Substitutions in a nanobody against a PAS domain protein

The target was a PAS domain-containing protein from Sphingomonadales, or possibly one domain of it. The modelled site spanned strands rich in hydrophobic residues, together with neighboring helices and loops bearing charged side chains.

Target sequence: MRPTEPLPLHHSWPLHDLHQHLASATLDDHTARDDEALAERGLGLWHCDLGDNSLSWTSGVYDLFGIERDMVVPRDLAVSLYAPDSREAMERLRAYAIRHRRGFTLDVEIRPLDGGDCTMRLITAPILKGAQVIALHGVKQFLPRGSAASRGLDPTIFVLP

Starting nanobody sequence: EVQLVESGGGLVQPGGSLRLSCAASGFSLGFVNMAWYRQAPGKGRELVAGINVLGSTNYADSVKGRFTISRDNAKNTLYLQMNSLRPEDTAVYYCAALFPSRGSRGNTVDYWGQGTLVTVSS

All structures and outcomes here came from computation, not from an assay. Residues are numbered sequentially along each chain, and every substitution was made in the nanobody. Each step was compared with the current lead, initially the starting design.

The first step was F31->V + I51->N. In CDR1, F31 rested against target L15, L18, I123, A125, H137 and G138, while I51 in CDR2 grazed target A32. The pair yielded a much looser predicted binder, with no reliable placement on the target. Valine may have been too short for this hydrophobic patch, although asparagine could also have disturbed the nanobody's fold.

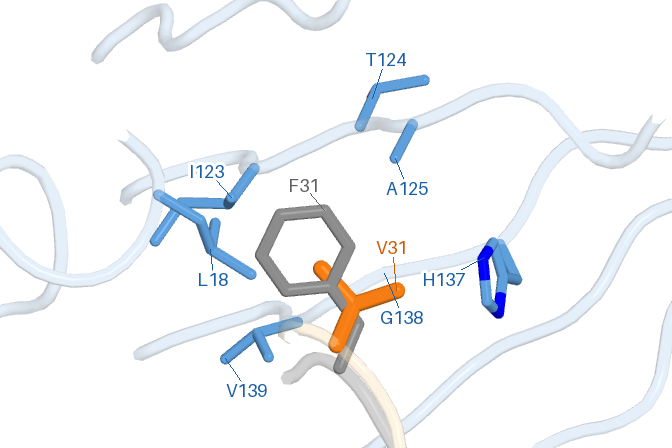
F31->V, with the old side chain in gray, the new in orange, and target residues including L18, I123 and H137 in blue. Only one of the repeated predictions is pictured each time, with dashes for its possible hydrogen bonds; the description keeps to bonds found in a majority of the models.

Next, L54->Q changed a CDR2 leucine nestled among target L27, L38 and L43. The variant was predicted to be far less able to bind, and its position was uncertain. A polar amide probably suited this cluster of leucines poorly.

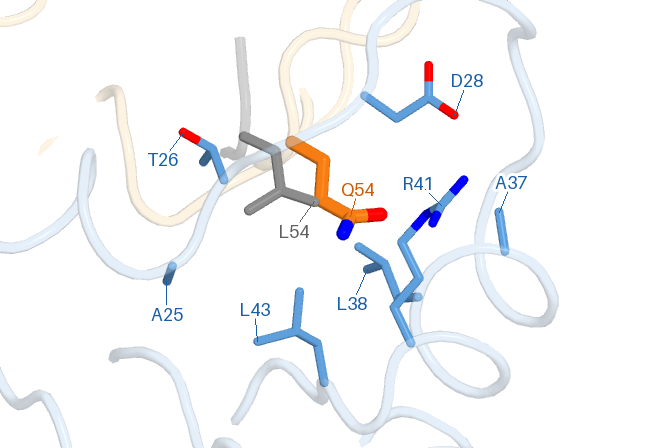
L54->Q near target L38, R41 and L43.

L98->Q + S104->M altered CDR3, where L98 lay against target R33 and S104 had no lasting contact. With both introduced, modelled binding was much looser. No dependable complex emerged, so the effects of the two substitutions could not be told apart.

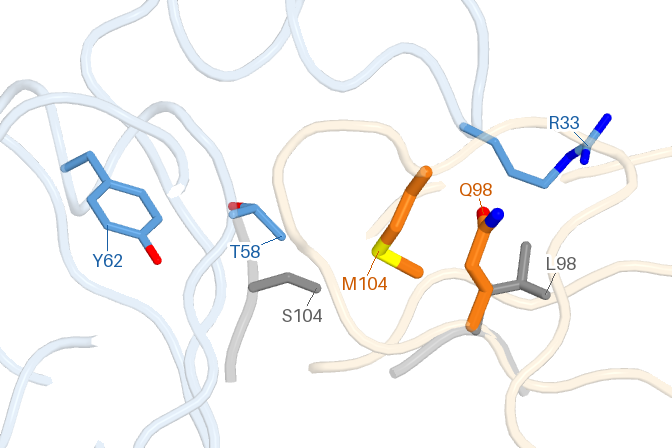
L98->Q + S104->M overlaid on the earlier design's pose, near target R33, T58 and Y62.

S28->I + F99->L involved two loops. S28 in CDR1 made a backbone hydrogen bond to target H137, and F99 in CDR3 touched target H47, I127 and H137. Calculations indicated that the pair was roughly neutral toward complex formation, and it was not kept. I28 retained the bond and reached target L15, A125, L160 and P161, whereas L99 only brushed target H47 and I127. A gain in one loop may have offset a loss in the other.

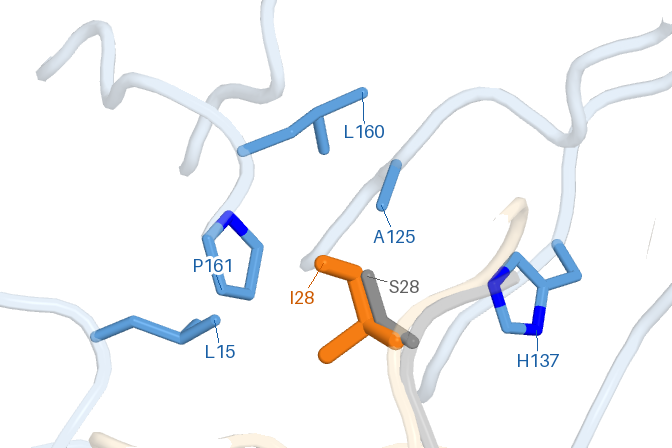
S28->I near target L15, A125, H137, L160 and P161.

S28->L + S104->G replaced the same serine bonded to target H137, along with the CDR3 serine that lacked a steady partner. Predicted affinity went up sharply, and this variant became the current lead. L28 kept the backbone bond and settled against target L15, A125, F158, L160 and P161, while G104 skimmed target W57, Y62 and D70. Burial of hydrophobic surface by leucine was a plausible cause, though glycine's flexibility may have contributed.

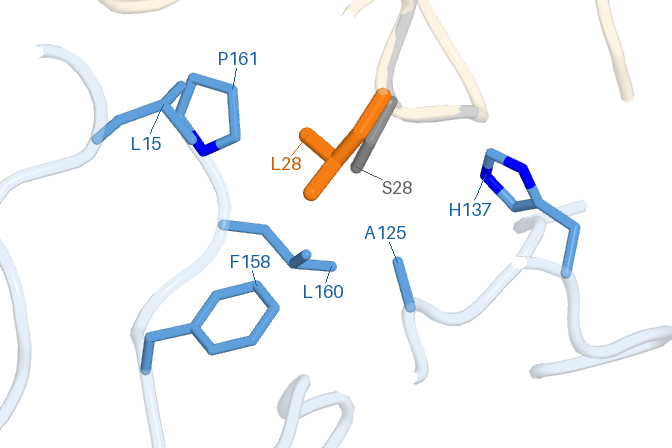
S28->L near target L15, A125, F158, L160 and P161.

In G26->M + L54->M, the CDR1 glycine had shared a backbone hydrogen bond with target L128, and L54 had met target L27, L38 and L43. The step yielded a far looser predicted binder with no credible pose. Either glycine's backbone freedom or leucine's branched shape may have been needed.

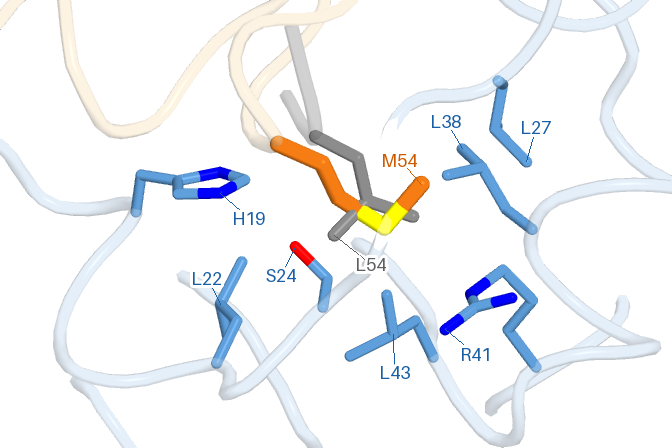
L54->M near target L27, L38, R41 and L43.

G104->E + R105->T changed a glycine lightly touching target W57, Y62 and D70, and an arginine salt-bridged to that aspartate. The variant was predicted to be less able to bind. T105 hydrogen-bonded to target D70, and E104 grazed it. Losing the salt bridge and placing a negative charge near the aspartate could each have been costly.

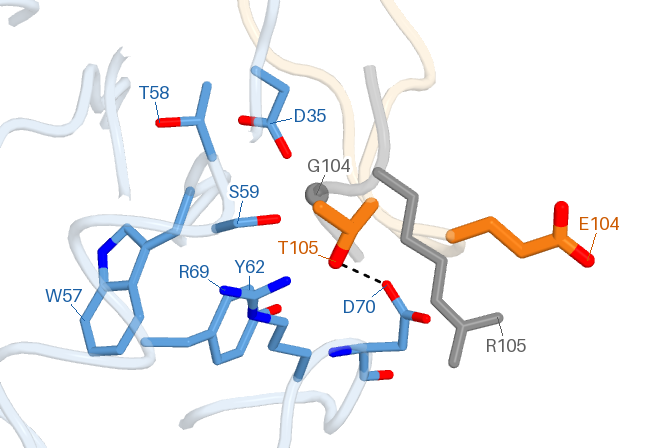
G104->E + R105->T near target Y62, R69 and D70.

T57->E + L98->S replaced a CDR2 threonine at the fringe of target D29 and H30, and the leucine against target R33. Modelled binding became much looser, without a well-defined complex. Repulsion from target D29 was one possible cause, and lost packing at nanobody position 98 another.

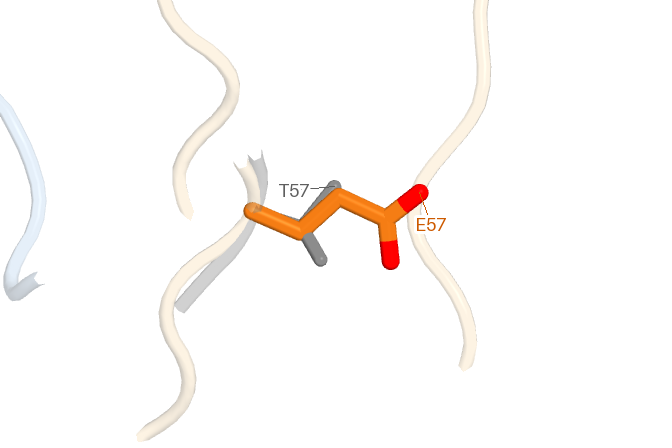
T57->E overlaid on the earlier design's pose, with no target residue close enough to draw.

V53->A shortened a CDR2 side chain touching target L38, L43 and L45. Calculations indicated that it disfavored complex formation. Alanine reached only target L45, suggesting that valine's extra methyl groups filled useful space among the leucines.

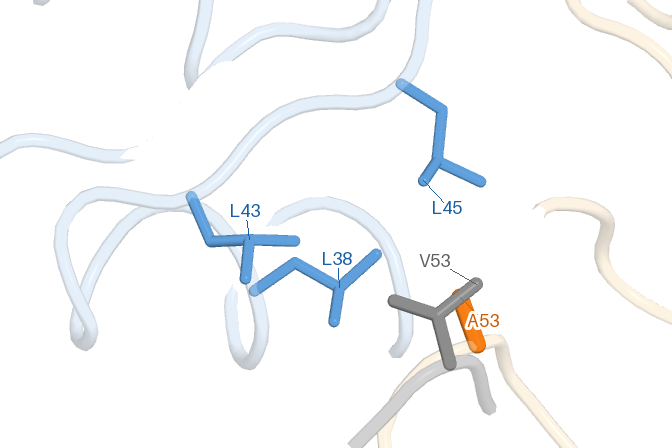
V53->A near target L38, L43 and L45.

V53->S + S56->G changed that same valine and a serine resting on target L27. Predicted affinity went down steeply, and the nanobody could not be placed reliably. A hydroxyl among leucines was probably unfavorable, and glycine may also have loosened CDR2.

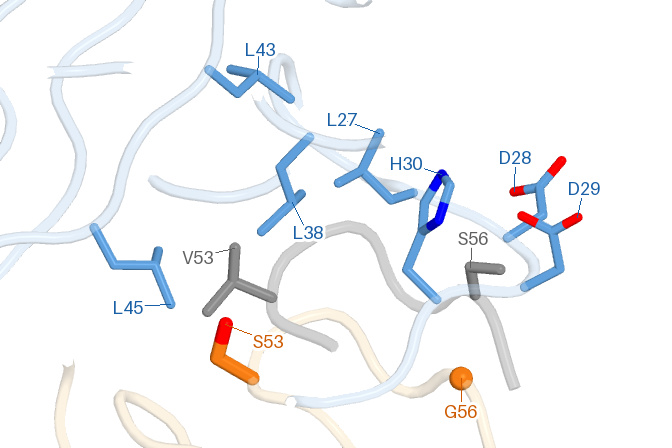
V53->S + S56->G near target L27, D28, L38, L43 and L45.

G30->H + S101->D affected marginal contacts, those of G30 with target H19 and of S101 with target S56 and W57. The pair yielded a much looser predicted binder with no settled pose. Such light contacts did not explain so large a loss.

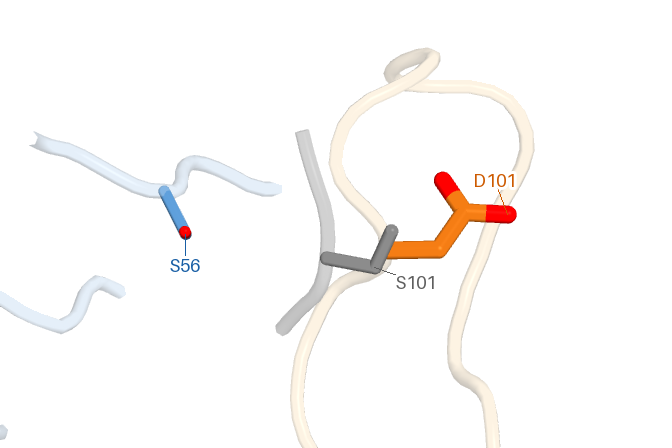
S101->D overlaid on the earlier design's pose, near target S56.

Before S56->Y + F99->R, nanobody S56 lay on target L27, and F99 on target I127 and H137. The variant was predicted to be far less able to bind, and its placement was unresolved. Tyrosine may have crowded the target loop, or arginine may have brought charge onto a largely nonpolar surface.

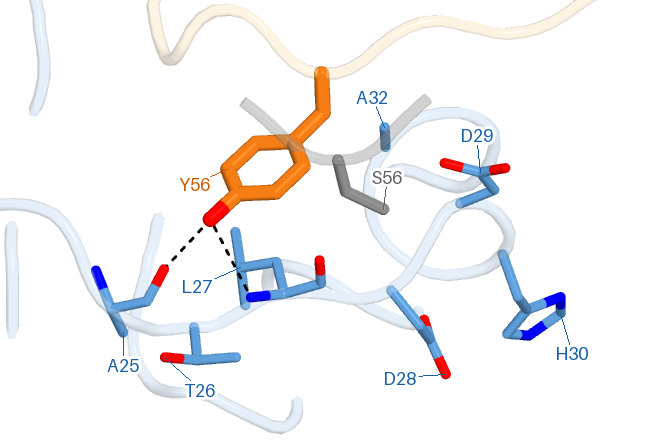
S56->Y near target L27, D28, D29 and H30.

N58->D + N107->L came next. N58 in CDR2 lay along target H30, T31 and A32, with hydrogen bonds to that loop's backbone, while N107 in CDR3 had no stable contact. Modelled binding became tighter, and both substitutions entered the current lead. D58 kept only its contact with target T31, L107 met target T58, and nanobody F99 and P100 gained contact with target H47. Closer CDR3 packing may have outweighed the lost hydrogen bonds, but neither substitution was tested alone.

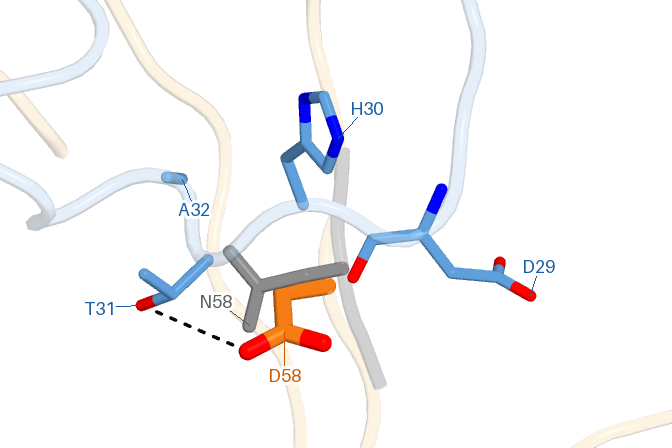
N58->D near target D29, H30, T31 and A32.

V32->Y enlarged a CDR1 residue that just reached target L45 and H137. Calculations indicated that it strongly disfavored complex formation. Y32 pressed against target H137, but nanobody F27 lost that contact, and L54 and P100 lost target R41 and H47, respectively. The large ring apparently displaced other parts of the interface.

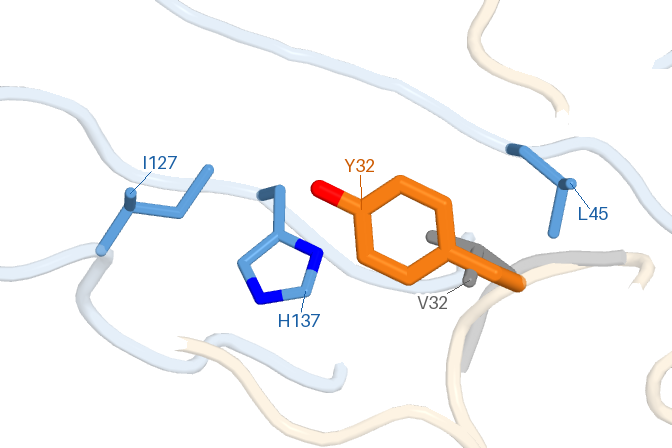
V32->Y near target L45, I127 and H137.

V32->G + L107->N removed the same lightly engaged valine and reverted the leucine lying on target T58. Predicted affinity fell greatly. G32 grazed only target L45, and N107 had no steady partner. Valine may have supported the shape of CDR1, although the lost CDR3 packing could also have mattered.

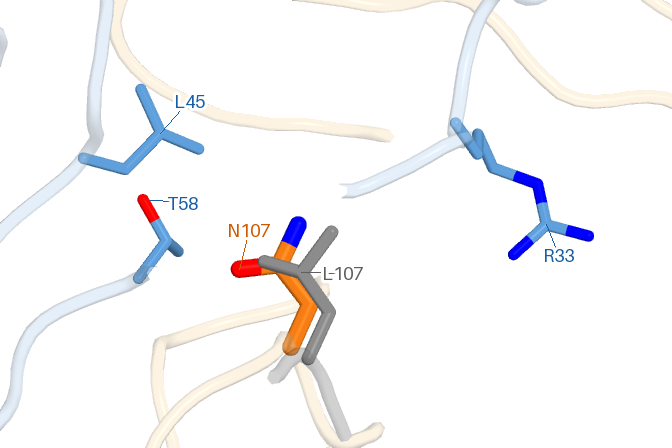
L107->N near target R33, L45 and T58.

F31->L replaced the ring that, in the current lead, touched target L18, H19, I123 and V139. It yielded a tighter predicted binder and was kept. L31 fitted against target L18, I123, G138 and V139, while nanobody V53 gained target V139 and L28 lost target L160. Leucine probably allowed a closer fit than phenylalanine while retaining reach that valine lacked.

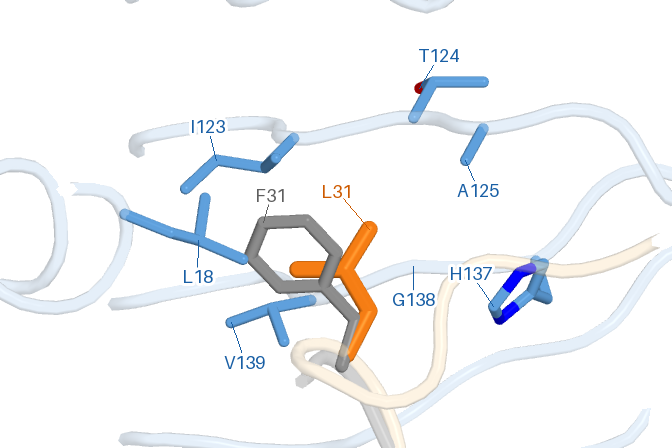
F31->L near target L18, I123, G138 and V139.

The best design overall carried S28->L + F31->L + N58->D + S104->G + N107->L, and was predicted to bind far better than the start, with a confidently modelled interface.

Final nanobody sequence: EVQLVESGGGLVQPGGSLRLSCAASGFLLGLVNMAWYRQAPGKGRELVAGINVLGSTDYADSVKGRFTISRDNAKNTLYLQMNSLRPEDTAVYYCAALFPSRGGRGLTVDYWGQGTLVTVSS

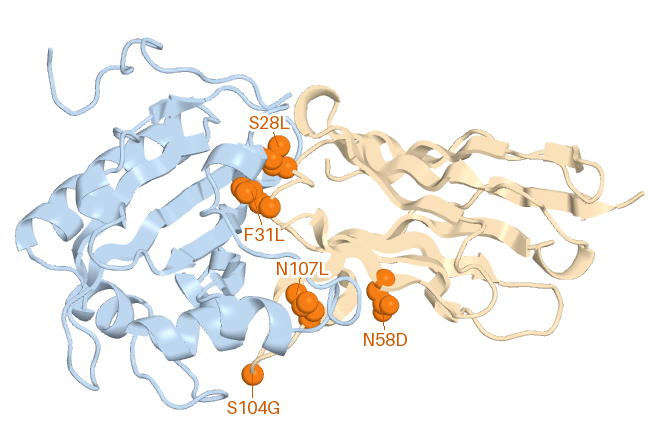
The final complex, with the target in pale blue, the nanobody in pale orange, and side chains that differ from the start as orange spheres.

Taken together, the predictions favored medium-sized hydrophobic side chains against this target. Nanobody leucines 28 and 31 covered the patch around target L15, L18, I123 and A125, while nanobody V53 and L54 fitted against target L38 and L43. In CDR3, the favored design kept nonpolar L98, F99 and P100 against target R33, I127 and W46, respectively, and positively charged R105 beside target D70. Nanobody L28, D58, G104 and L107 were favored only as members of pairs.

The predictions argued against a polar side chain at nanobody position 54, a smaller one at 53 and a bulky ring at 32. Less certainly, because the evidence came from paired substitutions, they also argued against polar replacements for L98, a charge at 99, loss of G26 or R105, and acidic side chains at 57, 101 or 104.